The target here is a PEP-CTERM protein-sorting domain-containing protein from the Telluria group, and the sequence below may be only one domain of it. Proteins of this family carry a short C-terminal signal used for sorting in the bacterial cell envelope. The binder is a 64-residue minibinder.

Target sequence: MLLAFGALATGSAAAAPSFQVNPTGLAPAGNIFTADALNGVSSARVAYTGVGNNYVSNGYIVFSGFSLNSNNVSTADTRVNFDYGLYATFHQDFTCSGILGPGVSCTPTALSLQLWADVGNDNTYNQAVVGTDPSVNFAGAQTQLAWSDFAYNGVGGIDNLGGVFQNVTMSWFLTAEGKDYFFDPDPFYSASFAAFNNTTQGVDCDTVDCTNALDIAITQEGGILDFVAPVPEPGVLGLLGIGLLGMAGVYRRKQR

Starting binder: SRIYKVESRDGDIYIFDYDEGILNGMNYFDEEPSKDDDGDDVEEFIFFDSKTGKFHYFKVLREL

Co-folded model of the target and the binder:
Amino acid sequence: MLLAFGALATGSAAAAPSFQVNPTGLAPAGNIFTADALNGVSSARVAYTGVGNNYVSNGYIVFSGFSLNSNNVSTADTRVNFDYGLYATFHQDFTCSGILGPGVSCTPTALSLQLWADVGNDNTYNQAVVGTDPSVNFAGAQTQLAWSDFAYNGVGGIDNLGGVFQNVTMSWFLTAEGKDYFFDPDPFYSASFAAFNNTTQGVDCDTVDCTNALDIAITQEGGILDFVAPVPEPGVLGLLGIGLLGMAGVYRRKQR
Amino acid sequence: SRIYKVESRDGDIYIFDYDEGILNGMNYFDEEPSKDDDGDDVEEFIFFDSKTGKFHYFKVLREL
Repeated sequence: MLLAFGALATGSAAAAPSFQVNPTGLAPAGNIFTADALNGVSSARVAYTGVGNNYVSNGYIVFSGFSLNSNNVSTADTRVNFDYGLYATFHQDFTCSGILGPGVSCTPTALSLQLWADVGNDNTYNQAVVGTDPSVNFAGAQTQLAWSDFAYNGVGGIDNLGGVFQNVTMSWFLTAEGKDYFFDPDPFYSASFAAFNNTTQGVDCDTVDCTNALDIAITQEGGILDFVAPVPEPGVLGLLGIGLLGMAGVYRRKQR
Repeated sequence: SRIYKVESRDGDIYIFDYDEGILNGMNYFDEEPSKDDDGDDVEEFIFFDSKTGKFHYFKVLREL
């Protein structure tokens, strides 16, 4: 079985912005590095609430490290999974187009996510099974770096071939420790995008072929987490100029 | 076809067959060789152990 990074290609999105990380507060042997994404594997259990078409999800993401332009950043620099582990825990509420099954899609209605450093890299992880949420076997100190409390938009579901997909654009807030880690830009990006999917195996349902599923164990999905560049705002003079010239106005994306 | 001599964190040497995609019962995490910003070959291969949820890294010593 191969775990593949199965990015959900969004053909209209601009490339995710780069950022700099200083790992030395967690790992003195590390170096400042540039990245544009975090890569990882997630596990989640999705359960029907008993009301309408509403489901909840609890899960984790374990990160393998960072990438820049689709190339892994050296672990000699990042120290991820050498001196510290990097993982997230999350809860989501969803409203779906029906009871989950192939061809059913869902929209997040609530989200809570926390990003953690596992100091010493000594946690282990239990994947979801039907009826049982995935869990973290905590060991040693856990340092919170970031959190999210709101989904701006997203989509998830089960495709017509039985694969599970989810992506979300969410709020992003750094802790004090997180500001030392994700140190540039300052202020850091205030929104994050995560995309995870499973196109072959790693999905178990309480029903045959996940038809009318009420309990779905997603044992693993591959994916990425990156950030959303701010949309440039027109300057006051630019806005006035557009208005005076009779608005075929051009929205301009500001480059850093 | 692609065969690599690789080294574990503990210094043990292994032979990895990229087309098989498995080493020590663990699955290769990245299906394509990655490169740094300059396009150089990746210096490490990443494997995922589903039993513990942990990633393992093997330094690429050379292609055979």

The site combines several surfaces. A greasy strand patch on the target (V41, V62, F63, with G40 and S64 beside it) sits near F82 and N81. Next to these is a polar stretch, N72 to A76, running from a loop into a helix. Another polar loop, around N121 to Y125, lies at one edge, and Q220 and the basic tail residues R252, K254 and R256 complete the site.

In the starting model, the binder's F55 and F29 covered the strand patch, F48 packed on V41, and Y57 reached S64, N81, F82 and T75. K54 held the N121 loop, R9 met N81 and F82, and E44 bonded to T75.

No lab data went into any of this: the structures and the binding effects alike are computed predictions. Each trial below was compared with the incumbent, meaning the best design so far.

## Trial 1: R to M at position 9, E to L at position 44

The binder's R9, in a loop, hydrogen-bonded to the backbone of the target's N81 and packed on F82. E44, on strand 4, hydrogen-bonded to T75. Both mutations swapped a charged side chain for a greasy one.

Here's the takeaway for R9M plus E44L: predicted binding improved by a large margin, and the pair became the incumbent.

M9 kept its packing on F82 but lost the bond to N81, while L44 gave up T75 and packed on F82 instead. The pose also shifted, bringing E31 and E32 onto N72 and E32 onto T75. More greasy contact with an aromatic residue probably helped, but the trial can't say which mutation mattered.

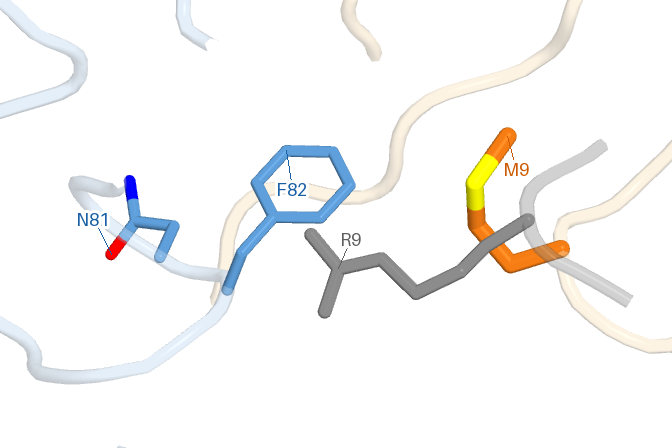
Close-up of R9M near the target's N81 and F82, with the old side chain in gray, the new one in orange and the target's residues in blue. Each close-up shows one of several predicted models, with close polar atoms joined by dashes; the text follows the consensus of the predictions, so the two can differ.

## Trial 2: S to Y at position 50

S50 sat in a binder loop, only grazing the target's Q127 and Q220. The mutation put a large aromatic side chain in place of a very small one.

S50Y made predicted binding much weaker, so the incumbent stayed.

Y50 did find partners, packing on Q127 and hydrogen-bonding to Q220. But the pose shifted, and F48 lost Q220 while T52 lost both T124 and its backbone pairing with Y125. The likely reason is bulk: the new contacts came at the expense of neighbors that were already well placed.

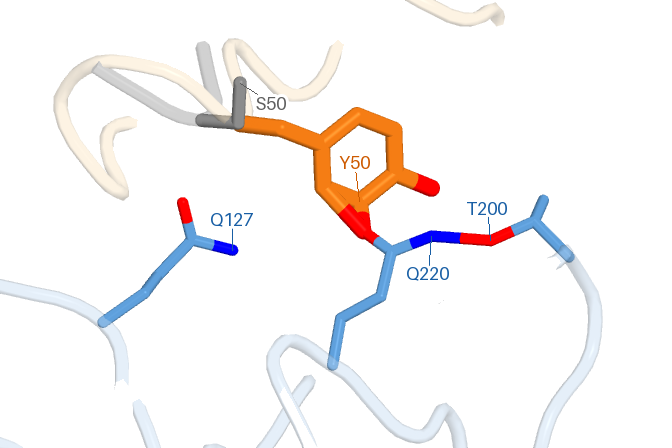
Close-up of S50Y with the target's Q127, T200 and Q220.

## Trial 3: F to Q at position 45

F45, on strand 4, had no steady contact with the target. The mutation replaced a greasy aromatic ring with a polar side chain.

With F45Q introduced into the binder, binding to the target was predicted to weaken severely. The incumbent stayed.

The model could no longer settle on a reliable placement for the binder, so there are no new contacts to read. Since F45 wasn't touching the target, my inference is that its greasy ring supports the binder's own fold.

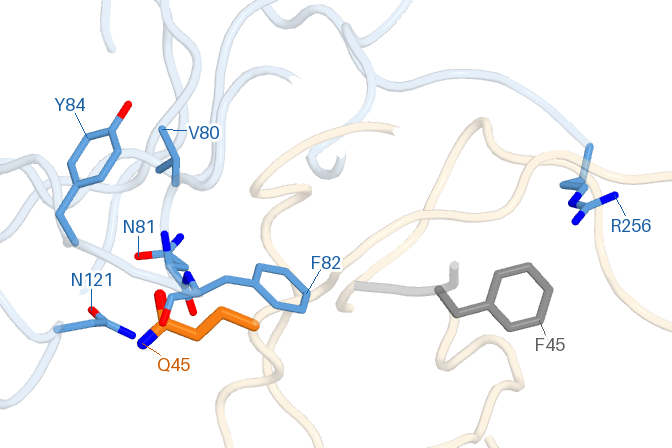
Close-up of F45Q, laid onto the earlier design's pose, with the target's V80, N81, F82, Y84, N121 and R256.

## Trial 4: E to L at 32, S to D at 34, G to L at 53, F to A at 55

This trial changed two strands at once. On strand 3, E32 packed on N72 and T75 and hydrogen-bonded to T75, while S34 sat close to S74, T75 and A76. On strand 5, G53 lay near V62 and Y125, and F55 packed across V41, V62, F63 and S64.

Scored the four-mutation variant; the predicted verdict was strongly detrimental, and the incumbent stayed.

No dependable pose came out, so the new side chains can't be assigned contacts. Shrinking F55 to alanine removes most of the greasy surface facing the target's strand patch, which is a plausible contributor, but nothing here separates it from the other three.

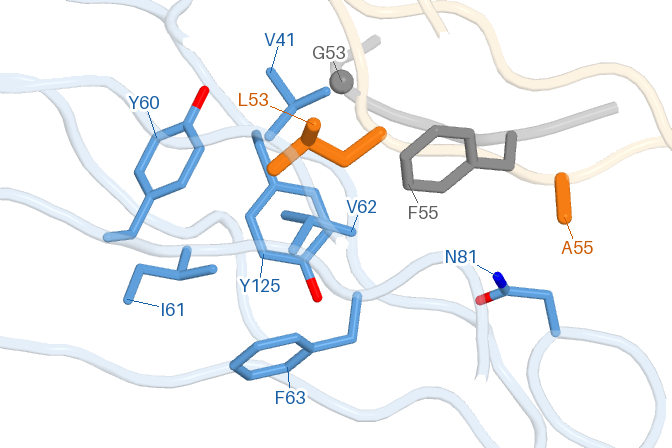
Close-up of F55A and G53L, laid onto the earlier design's pose, with the target's V41, Y60, I61, V62, F63, N81 and Y125.

## Trial 5: R to W at 2, D to W at 30, S to L at 50, F to Q at 55

R2 had no steady target contact. D30, on strand 3, hydrogen-bonded to N72, S50 only brushed Q127 and Q220, and F55 again covered V41, V62, F63 and S64.

On the matter of this foursome, predicted binding suffered badly. The incumbent stayed.

Once more the model gave no trustworthy placement. A polar glutamine is a poor match for the greasy patch under F55, which may be part of the story, but the blame can't be divided among the four.

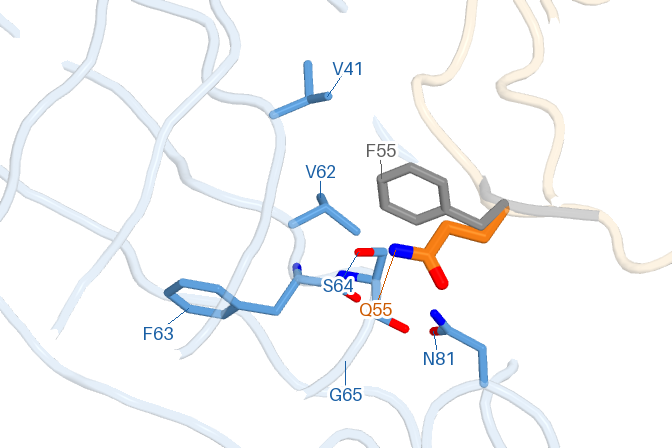
Close-up of F55Q, laid onto the earlier design's pose, with the target's V41, V62, F63, S64, G65 and N81.

## Trial 6: M to Q at position 9

M9, inherited from the first trial, packed on F82 from its loop. The mutation kept a similar length but made the side chain polar.

Binding to the target after M9Q: unchanged, tentatively, by prediction. The incumbent kept M9.

Q9 still packed on F82. Elsewhere, Y57 picked up T75 and P33 lost its packing on S74. With the F82 contact intact, the likely reading is that this spot doesn't depend on a greasy side chain.

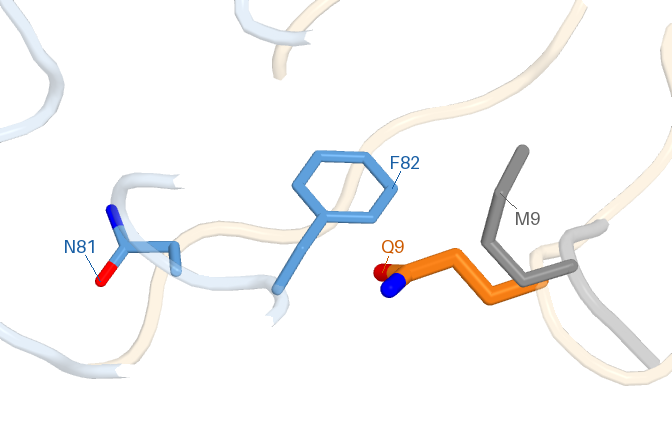
Close-up of M9Q with the target's N81 and F82.

## Trial 7: T to W at position 52

T52, in a loop, packed on T124 and paired backbone to backbone with Y125. The mutation put a very large aromatic side chain there.

Here's the takeaway for T52W: predicted binding deteriorated, clearly though not drastically. The incumbent stayed.

W52 kept both the packing on T124 and the backbone pairing with Y125, so the contacts don't explain the loss.

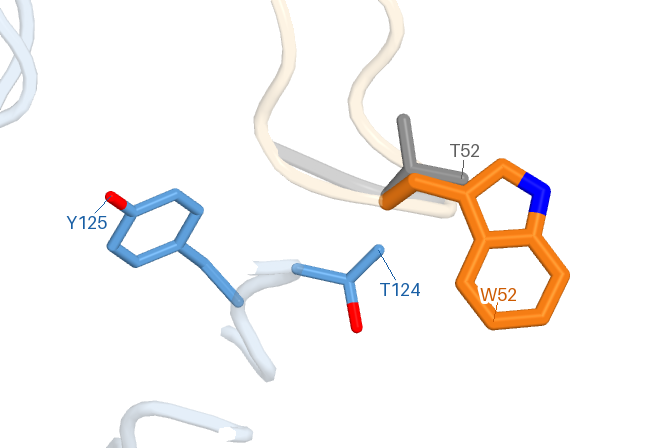
Close-up of T52W with the target's T124 and Y125.

## Trial 8: R to Q at position 2

R2 sat in a loop near the binder's start, with no steady hold on the target. The mutation removed its positive charge.

R2Q made predicted binding no different, and the incumbent stayed.

Q2 had no steady target contact either. With nothing lost or gained at the interface, a flat result is what you'd expect.

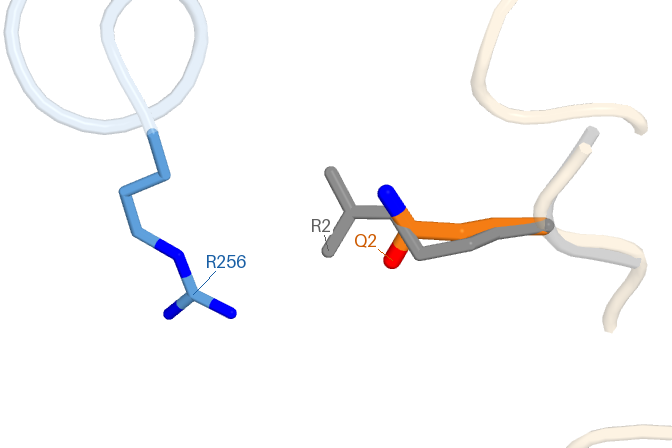
Close-up of R2Q with the target's R256.

## Trial 9: D to G at position 30, K to Q at position 54

D30 hydrogen-bonded to N72. K54, on strand 5, was a busy residue: it hydrogen-bonded to N121 and to the backbones of N121 and N123, and packed on T124 and Y125.

With D30G and K54Q introduced together, binding to the target was predicted to weaken, by a plain margin. The incumbent stayed.

G30 had no steady target contact, and Q54 kept only the bond to N123's backbone. Losing polar contacts at both ends of the site is the probable cause, though the two losses can't be weighed separately.

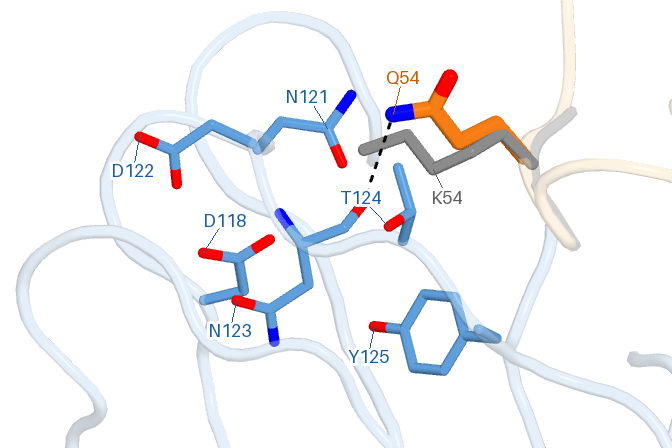
Close-up of K54Q with the target's D118, N121, D122, N123, T124 and Y125.

## Trial 10: E to D at position 31, K to R at position 54

E31 made a hydrogen bond to N72 through its own backbone, not its side chain. K54 held the N121 to Y125 loop as before. Both mutations preserved charge.

Scored the E31D plus K54R variant; the predicted verdict was inconsequential, and the incumbent stayed.

D31 kept the backbone bond. R54 still bonded to the backbones of N121 and N123 and packed on N121, but lost T124 and Y125, while L44 gained packing on T75. Keeping a positive charge at 54 may be why the loop was still held.

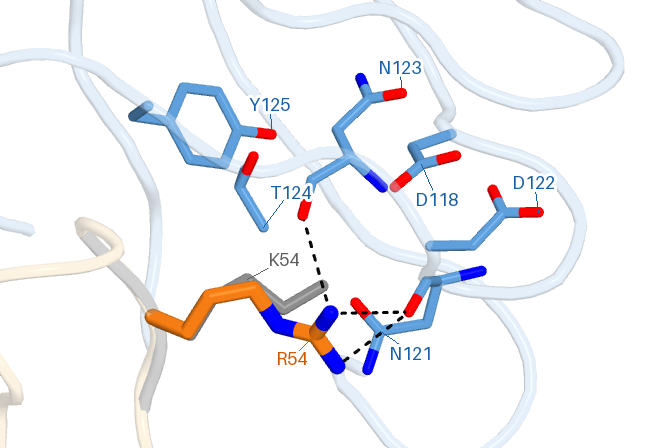
Close-up of K54R with the target's D118, N121, D122, N123, T124 and Y125.

## Trial 11: P to I at position 33

P33, on strand 3, packed on S74 and hydrogen-bonded to it through the backbone. The mutation gave a larger, branched greasy side chain.

On the matter of P33I, predicted binding improved by a plain margin, and I33 joined the incumbent.

Locally it looked like a loss, since I33 only grazed S74. The gains were remote: Y18 hydrogen-bonded to the backbone of K254, and D19 and E20 made backbone hydrogen bonds to R253. Those tail contacts may account for the improvement, but the contacts at position 33 itself don't.

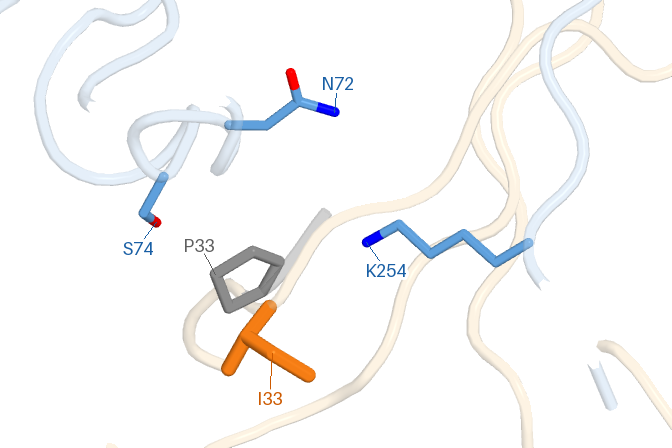
Close-up of P33I with the target's N72, S74 and K254.

## Trial 12: F to Y at position 55

F55 packed on V41, V62, F63, S64 and N81. The mutation kept the ring and added a hydroxyl, and this time nothing else changed.

Binding to the target after F55Y: reduced, tentatively but plainly, by prediction. The incumbent kept F55.

Y55 gained hydrogen bonds to the backbones of V41 and V62 but lost its packing on V41. F29 also lost G40, Y28 lost R252 and E20 lost R253. The likely reason is that a polar group sits poorly in this greasy patch, even when it finds hydrogen bonds.

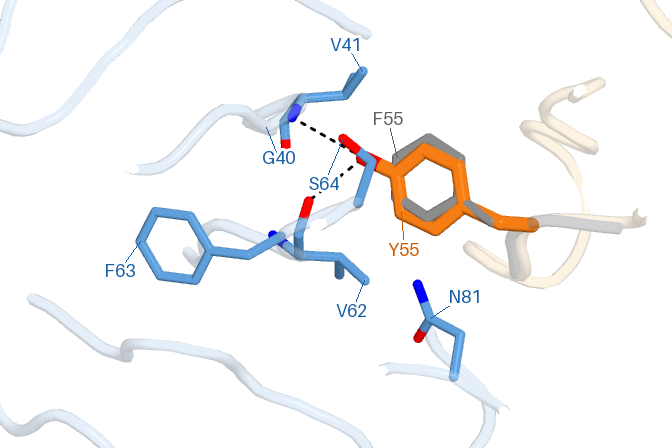
Close-up of F55Y with the target's G40, V41, V62, F63, S64 and N81.

## Trial 13: M to R at 9, E to M at 32, I to P at 33, D to N at 38

Two of these mutations restored starting residues, R9 and P33. M9 packed on F82, and I33 only grazed S74. E32 packed on N72 and T75 and hydrogen-bonded to T75, while D38, in a loop, had no steady target contact.

Here's the takeaway for the four together: predicted binding improved by a plain margin, and all four were carried into the incumbent.

R9 regained its bond to N81's backbone and kept F82. M32 gave up the hydrogen bonds but kept its packing. P33 packed on N72 and S74, and its backbone bonded to S74 and T75. S34 gained a bond to T75, L44 packed on F82 and F55 reached G40, while D19 and E20 let go of R253. Fuller contact along N72 to T75 is a reasonable explanation, but no single mutation earns the credit.

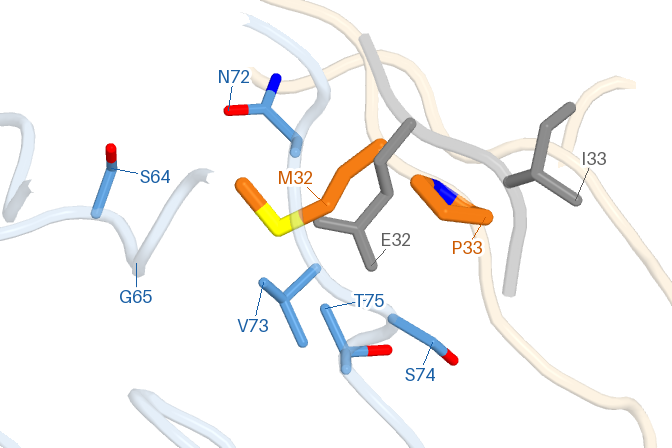
Close-up of E32M and I33P with the target's S64, G65, N72, V73, S74 and T75.

## Trial 14: F to A at position 48

F48, on strand 4, packed on V41 and Q220. The mutation cut the ring down to a methyl group.

F48A made predicted binding weaker, by a plain margin, and the incumbent kept F48.

A48 only grazed Y251, and K54 lost its bond to N121's side chain. New contacts from R2, Y18 and D19 to the target's tail didn't make up for it. Lost greasy contact is the simplest explanation.

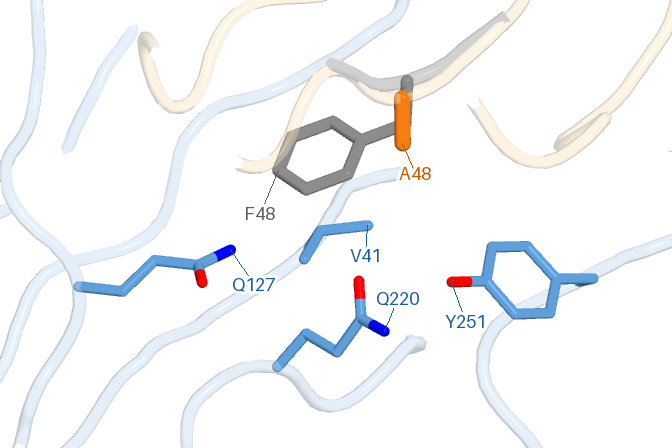
Close-up of F48A with the target's V41, Q127, Q220 and Y251.

## Trial 15: Y to K at position 4

Y4, on strand 1, had no steady target contact. The mutation replaced an aromatic ring with a flexible, positively charged chain.

With Y4K introduced into the binder, binding to the target was predicted to weaken severely. The incumbent stayed.

The model lost confidence in the binder's placement altogether. As Y4 wasn't gripping the target, its ring probably matters to the binder's own fold.

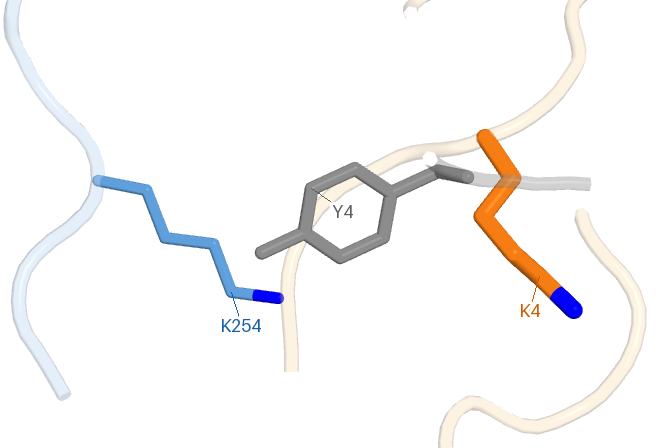
Close-up of Y4K, laid onto the earlier design's pose, with the target's K254.

## Where it ended up

The overall best was the design from trial 13, predicted to bind far better than the start. It differs from the start by E32M, D38N and E44L.

Final binder: SRIYKVESRDGDIYIFDYDEGILNGMNYFDEMPSKDDNGDDVELFIFFDSKTGKFHYFKVLREL

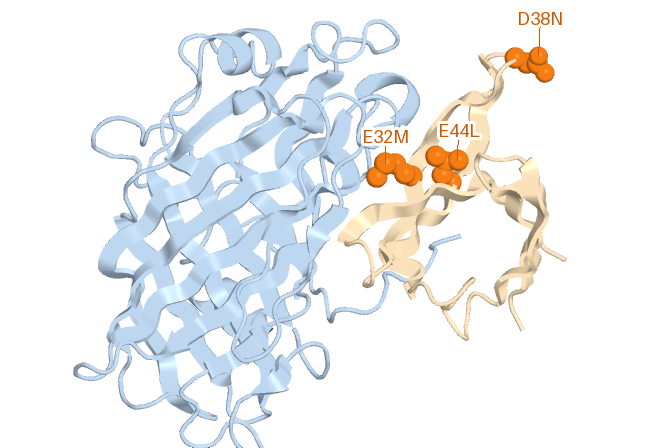
The whole final complex, with the target in pale blue, the binder in pale orange, and the side chains that differ from the start as orange spheres.

## What this target wants from a binder

The predictions favor a greasy, aromatic center. Phenylalanine at 55 suits the V41, V62 and F63 patch: tyrosine alone was worse, and alanine and glutamine both appeared in variants that failed badly, though with other mutations alongside. F48 should stay large and greasy over V41 and Q220.

Around that center, the predictions favor polar anchors. Position 54 seems to want a positive charge for the N121 to Y125 loop, with lysine or arginine both serviceable. D30 is worth keeping for N72, although it was only ever changed in company. Both lessons rest on combined mutations.

Near F82, leucine at 44 was present in every improved design, but it arrived together with R9M. Position 9 is forgiving: arginine, methionine and glutamine all kept F82. Position 33 accepted proline or isoleucine in improved designs, and methionine at 32 came in with a winning group.

Avoid bulk at 50 and 52, where tyrosine and tryptophan each hurt on their own. Also leave F45 and Y4 alone. They don't touch the target, yet polar or charged replacements there were predicted to be very costly, so a residue's absence from the interface doesn't make it free to change.